# Fitting an antibody to a ferredoxin surface

This site on a ferredoxin from the FCB group poses a mixed chemical problem. Hydrophobic side chains and exposed backbone lie among acidic residues and a lysine, so a binder must cover the nonpolar patches without leaving buried polar groups unpaired. The binder here is an antibody Fv, numbered sequentially along each chain. All structures and effects on binding come from computation, not measurement.

Target: MVVSGLTVQIDRSKCAGFKDCLGIAPGILDLGDDGIVRVIETEGVDREAFLEACSVCPVDVFVVLDEKGRQLIPR

Starting design: VH: QVQLQQSGAELVKPGASVKLSCKASGYTFTYGYIYWVKQRPGQGLEWIGEILAGNGKTNFNEKFKSKATLTVDKSSSTAYMQLSSLTSEDSAVYYCTRMSYSGYWGQGTLVTVSA VL: DIQMTQSPASLSVSVGETVTITCRASENINNLLAWYQQKQGKSPQLLVYAASTLADGVPSRFSGSGSGTQYSLKINSLQSEDFGSYYCQHYFGYTLTFGGGTKLEIK

Here is the predicted structure of the unmutated complex.
Amino acid sequence: MVVSGLTVQIDRSKCAGFKDCLGIAPGILDLGDDGIVRVIETEGVDREAFLEACSVCPVDVFVVLDEKGRQLIPR
Amino acid sequence: QVQLQQSGAELVKPGASVKLSCKASGYTFTYGYIYWVKQRPGQGLEWIGEILAGNGKTNFNEKFKSKATLTVDKSSSTAYMQLSSLTSEDSAVYYCTRMSYSGYWGQGTLVTVSA
Amino acid sequence: DIQMTQSPASLSVSVGETVTITCRASENINNLLAWYQQKQGKSPQLLVYAASTLADGVPSRFSGSGSGTQYSLKINSLQSEDFGSYYCQHYFGYTLTFGGGTKLEIK
Repeated sequence: MVVSGLTVQIDRSKCAGFKDCLGIAPGILDLGDDGIVRVIETEGVDREAFLEACSVCPVDVFVVLDEKGRQLIPR
Repeated sequence: QVQLQQSGAELVKPGASVKLSCKASGYTFTYGYIYWVKQRPGQGLEWIGEILAGNGKTNFNEKFKSKATLTVDKSSSTAYMQLSSLTSEDSAVYYCTRMSYSGYWGQGTLVTVSA
Repeated sequence: DIQMTQSPASLSVSVGETVTITCRASENINNLLAWYQQKQGKSPQLLVYAASTLADGVPSRFSGSGSGTQYSLKINSLQSEDFGSYYCQHYFGYTLTFGGGTKLEIK
């Protein structure tokens, strides 16, 4: 999926439903009805806040690429 | 190494309040929730609530919403829980924990409410 | 709120035996279930999260399984250090509930 020009891949099989990332970007990430992280906003997103929230996942749920396909998360 | 260091045992009278502390080290304190858990002698574990250290946002077990107040001090990397209007039912060990992938727990604080 | 019913409440077993502890949730918790071990006088320690994922450093004789509303913790070839109390806990959504616990005692 695309979030403010970033290509975002979410490996839901790695997410254990912990809330570490949600507290950093509460307007961008939330728990879905299944209790697993999802993106709730894709446009007008603060890219730095979004990248910070994705970066704190200790199990690498998020893979984020820039517009050129370079991997930003994980670093 | 992640550590959660809790304050020492408390002996308090019914009707009083007590403020327990949980000092975190070994990780970025503002990136996670601190959870609080109650365990009465010989009993199981009860979730009280949680606080996000970065902004102070809380979620509570409804049972404890009027009993417990959660706060943080970011400058000291310390979370606090205040228990109000103490009764004998509040005599317990209280844990702080990071219920995350690594599961770190404090050592617990014994609170004894005695007339 | 989601209730967790844990059984049995206690077990008396010998070293080397295989033990199964179960938890039933009152609603689907979508595998958002953790298991904790608490030894006498100590803080709880995480064994399993996401129903079946072993936490770092947990011996492979521990395994979690289940889905929906029914979950189990299995301990193969019980060791002397495994005696203590065990708790399941759901973390589905923004609430958490522990099971009532299982006290595992030496026979």

Each trial mutates the working design, meaning the best so far, and is compared with it.

## The light chain at the target's Ala16–Phe18 loop

Trial 1 combines light-chain L32W and Y91F, and computed binding drops sharply. In the working design, Leu32 in CDR-L1 rests on target Gly35, while Tyr91 in CDR-L3 covers target Ala16, Gly17 and Phe18 and hydrogen-bonds to the Ala16 backbone. The variant has no reliable pose, so added bulk and the missing hydroxyl are both suspects.

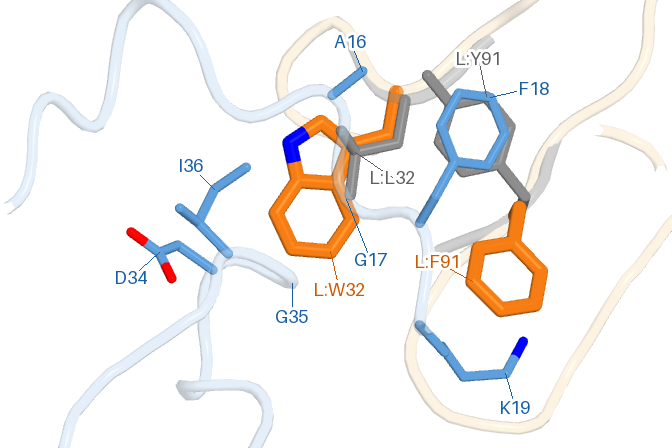
Light-chain L32W and Y91F, laid onto the earlier pose near target Ala16–Lys19 and Asp34–Ile36, with old side chains gray, new ones orange and the target blue. In every panel, a dashed line is a polar contact in that particular model; some don't hold up in repeat predictions, and the text doesn't count them.

Trial 2, heavy-chain L52N with light-chain Y91Q, is predicted to be strongly deleterious. Polar amides replace both the CDR-H2 leucine lying against target Gly23 and the tyrosine ring. Lost nonpolar packing is plausible, but the complex is too uncertain to confirm it.

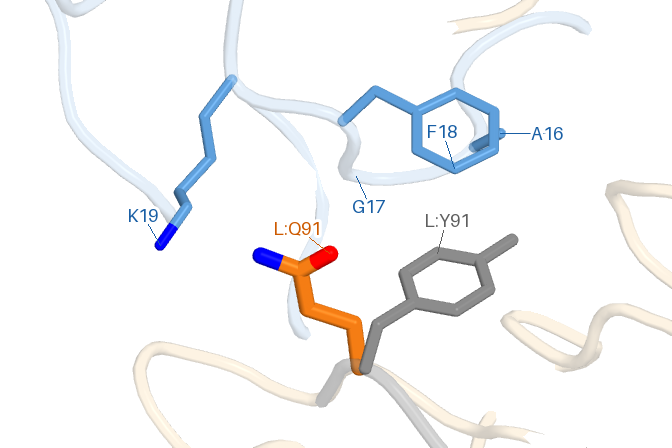
Light-chain Y91Q beside target Ala16, Gly17, Phe18 and Lys19.

Trial 3 makes light-chain Y49W and is predicted to bind worse. This framework position still touches target Ala16 and Phe18 and now reaches Val59, while heavy-chain Tyr101 loses its hydrogen bond to the Ala16 backbone. The larger ring may disturb its neighbors' fit.

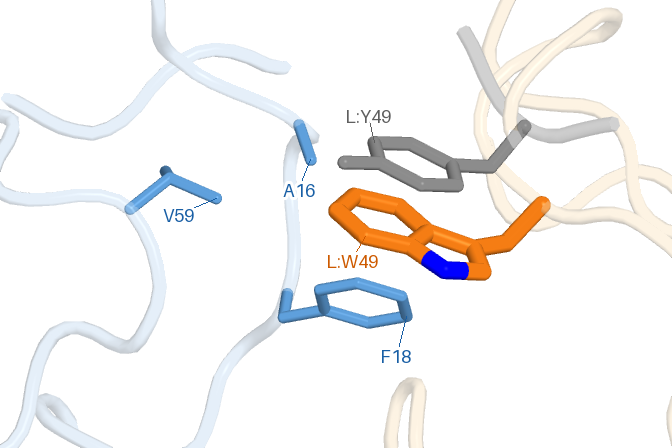
Light-chain Y49W with target Ala16, Phe18 and Val59.

## The rim and its supporting residues

Trial 4 pairs heavy-chain G32S with light-chain F92L, and computed binding goes up. Position 32 has no persistent target contact either way. Phe92 packs against target Asp34 and Gly35, whereas leucine only grazes Asp33–Gly35, so a ring seems unnecessary there.

Elsewhere, heavy-chain Leu52 gains target Pro26, and heavy-chain Tyr101 gains Asp20 but loses its Ala16 hydrogen bond. Heavy-chain Tyr31 leaves target Val56, and light-chain Tyr91 stops packing on Ala16. The interface may be settling differently, though neither mutation can be credited alone. Both enter the working design.

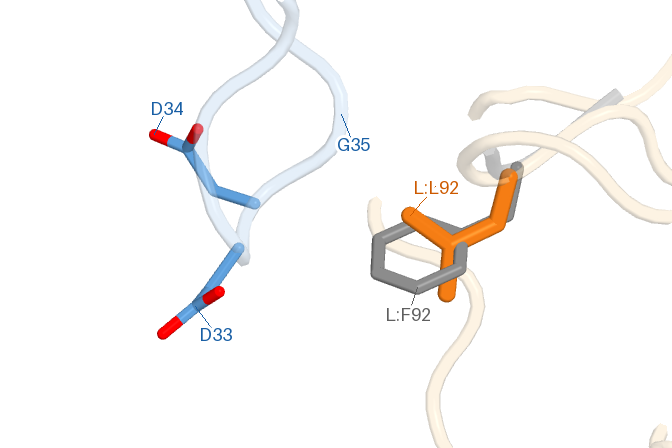
Light-chain F92L beside target Asp33, Asp34 and Gly35.

With heavy-chain N55G and S100A plus light-chain Y91Q, trial 5 is predicted to bind far worse. Asn55 only brushes target Pro26, but Ser100 hydrogen-bonds to target Asp20, which alanine's side chain cannot do. The Tyr91 ring also disappears. No dependable pose emerges to separate these effects.

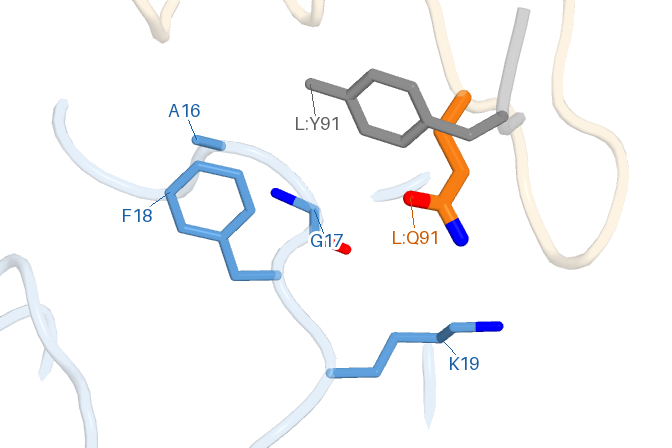
Light-chain Y91Q near target Ala16–Lys19.

In trial 6, light-chain N30K, Y49L and Y94K send computed binding steeply down. Asn30 normally hydrogen-bonds to the target's Asp34 backbone, and Tyr49 covers Ala16 and Phe18. Tyr94 lies against target Lys19 and Leu31 and hydrogen-bonds to Asp30. A lysine there might be repelled by Lys19, but the variant's placement is unresolved.

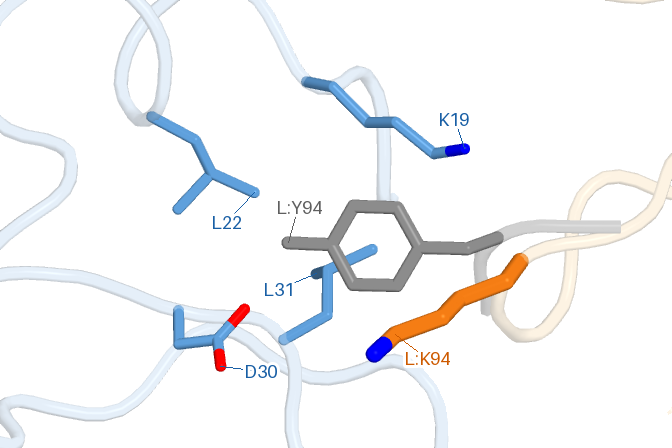
Light-chain Y94K among target Lys19, Leu22, Asp30 and Leu31.

Trial 7, heavy-chain S102K with light-chain L96V, is predicted to be deleterious. Neither position holds a steady target contact before or after, yet heavy-chain Ser100 and Tyr101 both lose target Asp20. An indirect shift of CDR-H3 could be responsible.

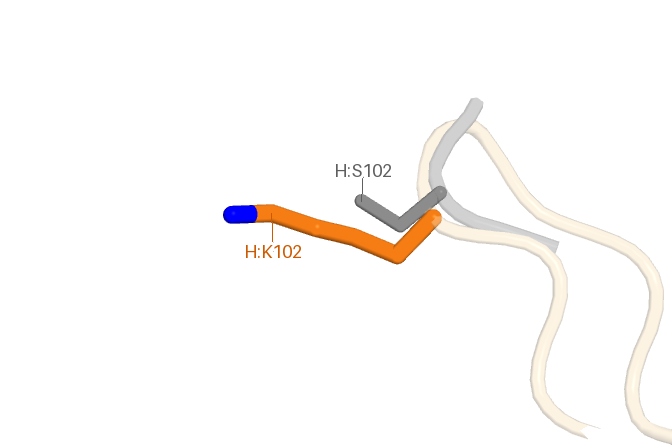
Heavy-chain S102K, with no target residue close enough to draw.

Trial 8 brings together heavy-chain Y31H and light-chain I29V and T95S, and is predicted to be beneficial. Histidine in CDR-H1 keeps tyrosine's packing on target Ile24 but gives up Glu52. The light-chain mutations make no lasting target contact, although light-chain Leu32 now reaches target Gly17. Subtle loop repositioning may help, with no single mutation clearly responsible. All three are carried forward.

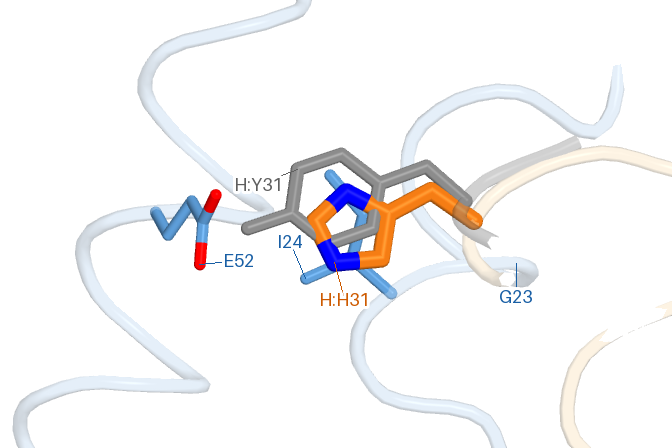
Heavy-chain Y31H near target Gly23, Ile24 and Glu52.

## The heavy chain and the target's charged residues

Trial 9 introduces heavy-chain Y35W and L52V with light-chain Y49N, and is predicted to bind much worse. It removes Tyr35's hydrogen-bonding hydroxyl beside target Lys19, shortens the side chain on target Gly23 and Pro26, and takes a ring away from Ala16 and Phe18. Without a credible pose, the cause stays open.

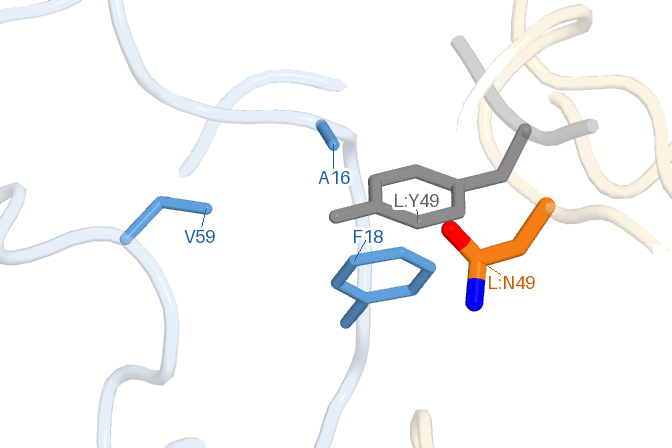
Light-chain Y49N with target Ala16, Phe18 and Val59.

Trial 10 reverts heavy-chain position 31 with H31Y and adds heavy-chain Y101F and light-chain L92S. Computed binding falls sharply. In the working design, His31 touches target Ile24, Leu92 touches Asp34, and Tyr101 nestles among Ala16, Phe18, Asp20, Pro58 and Val59. Its hydroxyl may matter, but this combined variant yields no trustworthy complex to test that.

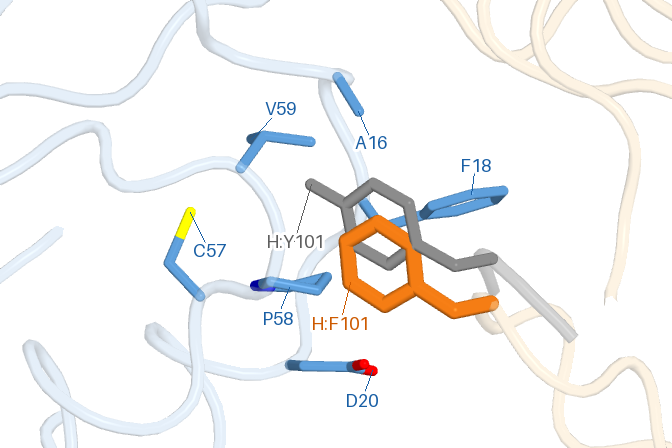
Heavy-chain Y101F among target Ala16, Phe18, Asp20, Pro58 and Val59.

Trial 11 tests heavy-chain S102K alone, and it is predicted to be deleterious. Neither side chain engages the target steadily, and the contacts offer no explanation. Lysine can evidently carry a predicted cost without the Asp20 losses of trial 7.

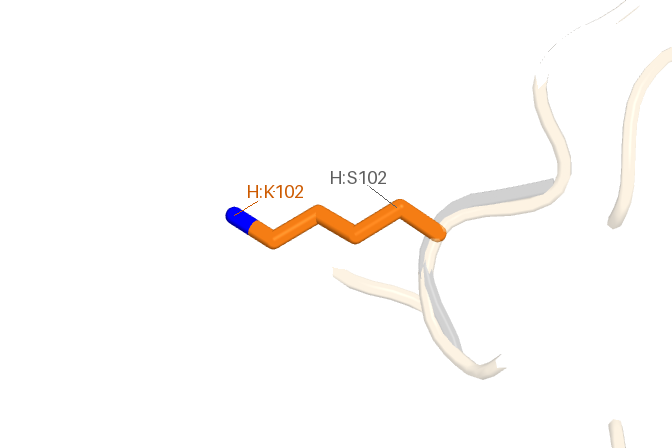
Heavy-chain S102K, with no target residue within drawing range.

For trial 12, heavy-chain H31K with light-chain L32R and Y94D, computed binding goes down. Lys31 forms a salt bridge with target Glu52, Arg32 hydrogen-bonds to the target backbone at Cys15 and Gly35, and Asp94 pairs with target Lys19. Heavy-chain Tyr33 also gains target Leu22 and Gly23.

However, Tyr94's packing and Asp30 hydrogen bond vanish, as do the bonds from heavy-chain Tyr35 to Lys19 and Ser100 to Asp20. Charged groups must shed water to pair up, so the new contacts may not repay these losses.

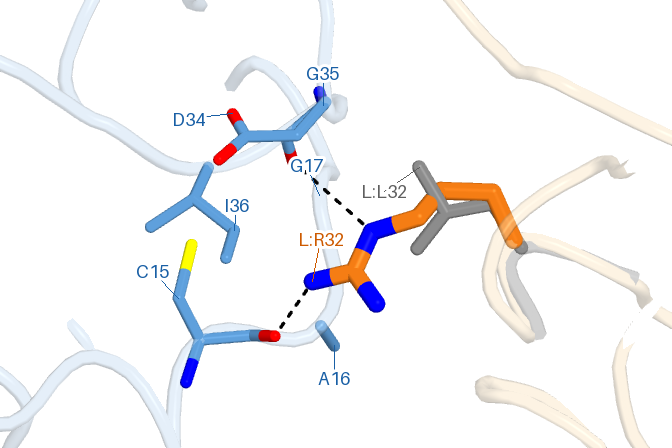
Light-chain L32R beside target Cys15–Gly17 and Asp34–Ile36.

Trial 13 makes heavy-chain S100H, which is predicted to be strongly deleterious. Serine's hydrogen bond to target Asp20 gives way to histidine packing on Phe18. Heavy-chain His31 and Tyr33 gain contacts, but heavy-chain Leu52, heavy-chain Tyr101 and light-chain Leu92 lose target Pro26, Ala16 and Asp34, respectively. The bulkier residue appears to shift the whole binder.

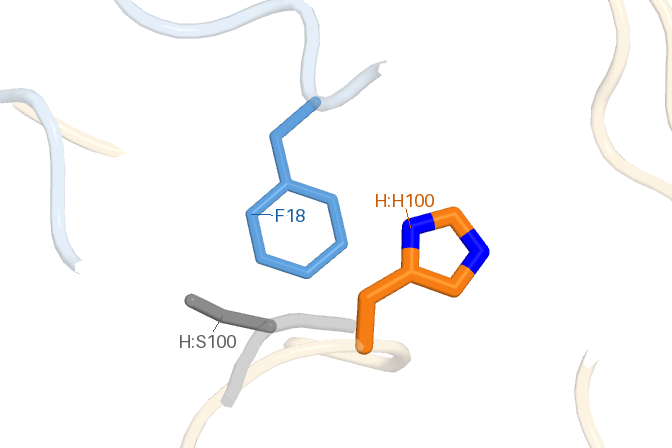
Heavy-chain S100H near target Phe18, with the old binder laid onto the new pose.

## Around target Phe18 and CDR-H3

Trial 14, light-chain Y91N, is predicted to bind worse. Asparagine hydrogen-bonds to the target backbone at Ala16 and Gly17 but loses tyrosine's packing on Gly17 and Phe18. Light-chain Leu32 meanwhile trades Gly17 for Ala16 and Ile36. This isolated mutation suggests that hydrogen bonding cannot replace the ring.

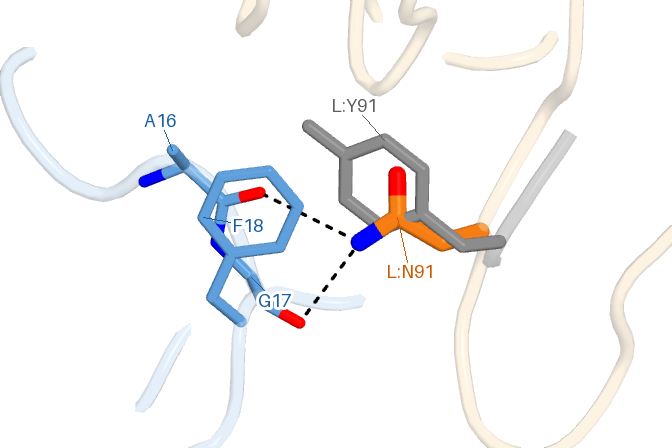
Light-chain Y91N against target Ala16, Gly17 and Phe18.

With heavy-chain G103D in trial 15, computed binding goes up. Neither residue makes a steady target contact, so the interface does not explain the gain. Replacing flexible glycine might stabilize the shape of CDR-H3. Asp103 joins the working design.

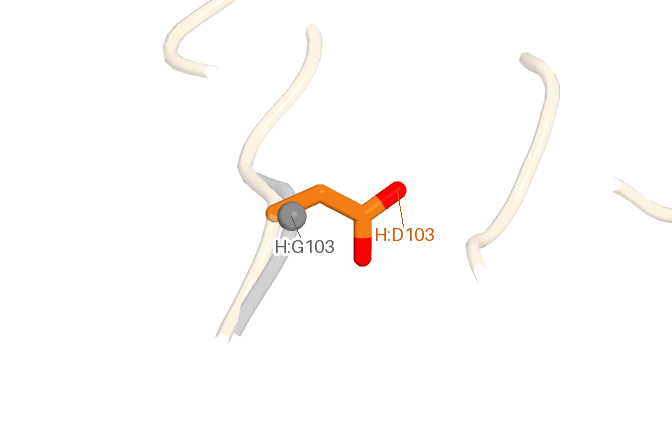
Heavy-chain G103D, with no target residue near enough to show.

Trial 16 couples heavy-chain Y35Q with light-chain Y91L and is predicted to bind far worse. Gln35 loses the hydrogen bond to target Lys19. Leu91 retains target Phe18 but loses Gly17 and the Ala16 backbone bond. New contacts, including heavy-chain Tyr101 bonding to that backbone and light-chain Leu46 touching Phe18, apparently fail to compensate.

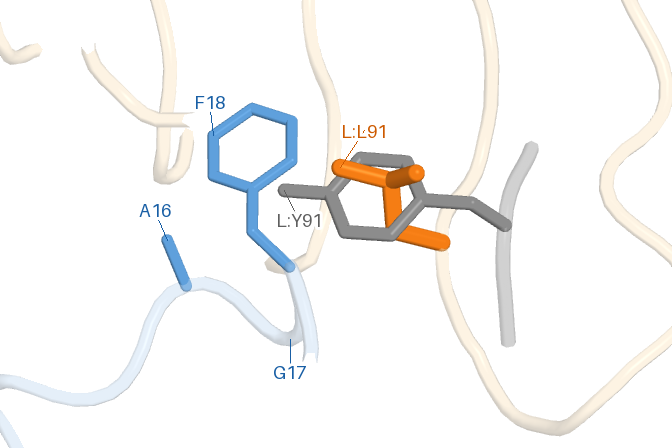
Light-chain Y91L against target Ala16, Gly17 and Phe18.

Light-chain Y49H, in trial 17, is predicted to be strongly deleterious. Histidine keeps target Phe18 but loses Ala16. A smaller, more polar ring probably covers this nonpolar patch less well.

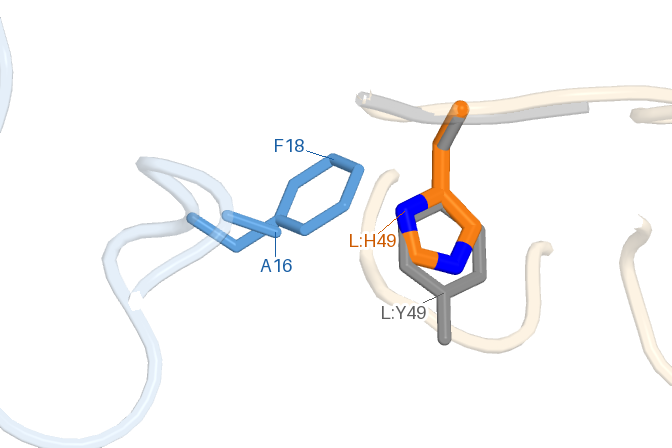
Light-chain Y49H beside target Ala16 and Phe18.

Trial 18 makes light-chain Y49I, and computed binding goes down. Isoleucine likewise holds target Phe18 and loses Ala16, while heavy-chain Tyr101 regains its Ala16 backbone bond. Since larger tryptophan also fares worse, tyrosine's particular size and shape seem to matter.

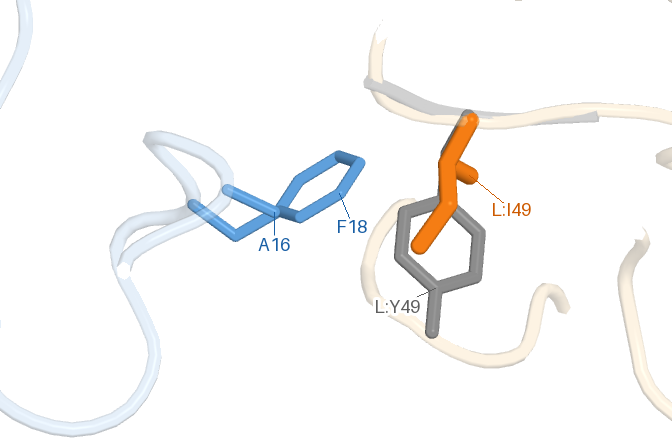
Light-chain Y49I beside target Ala16 and Phe18.

## The whole interface

The best design comes from trial 15 and carries heavy-chain Y31H, G32S and G103D with light-chain I29V, F92L and T95S. It is predicted to bind far better than the starting design, with moderate confidence in the modelled interface.

Final design: VH: QVQLQQSGAELVKPGASVKLSCKASGYTFTHSYIYWVKQRPGQGLEWIGEILAGNGKTNFNEKFKSKATLTVDKSSSTAYMQLSSLTSEDSAVYYCTRMSYSDYWGQGTLVTVSA VL: DIQMTQSPASLSVSVGETVTITCRASENVNNLLAWYQQKQGKSPQLLVYAASTLADGVPSRFSGSGSGTQYSLKINSLQSEDFGSYYCQHYLGYSLTFGGGTKLEIK

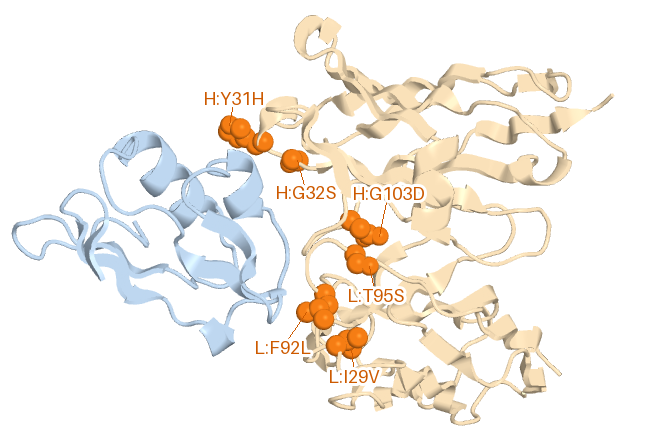
The final complex, with the target pale blue, the binder pale orange and side chains that differ from the start as orange spheres.

The predictions favor tyrosines around the target's Ala16–Phe18 loop: light-chain Tyr49 for its fit, light-chain Tyr91 for combined packing and backbone hydrogen bonding, and heavy-chain Tyr101, though the last is never mutated alone. Target Asp20 is best served by small, polar heavy-chain Ser100. Target Lys19 stays enclosed by heavy-chain Tyr33, Tyr35 and acidic Glu50 together with light-chain Tyr94, an arrangement whose parts are not tested individually.

At the rim, the favored design uses histidine at heavy-chain 31, asparagine at light-chain 30, and leucines at heavy-chain 52 and light-chain 32 and 92. Away from direct contact, the predictions prefer aspartate to glycine at heavy-chain 103. They argue against replacing the central tyrosines, adding bulk at heavy-chain 100, placing lysine at heavy-chain 102, or trading established packing and hydrogen bonds for new salt bridges.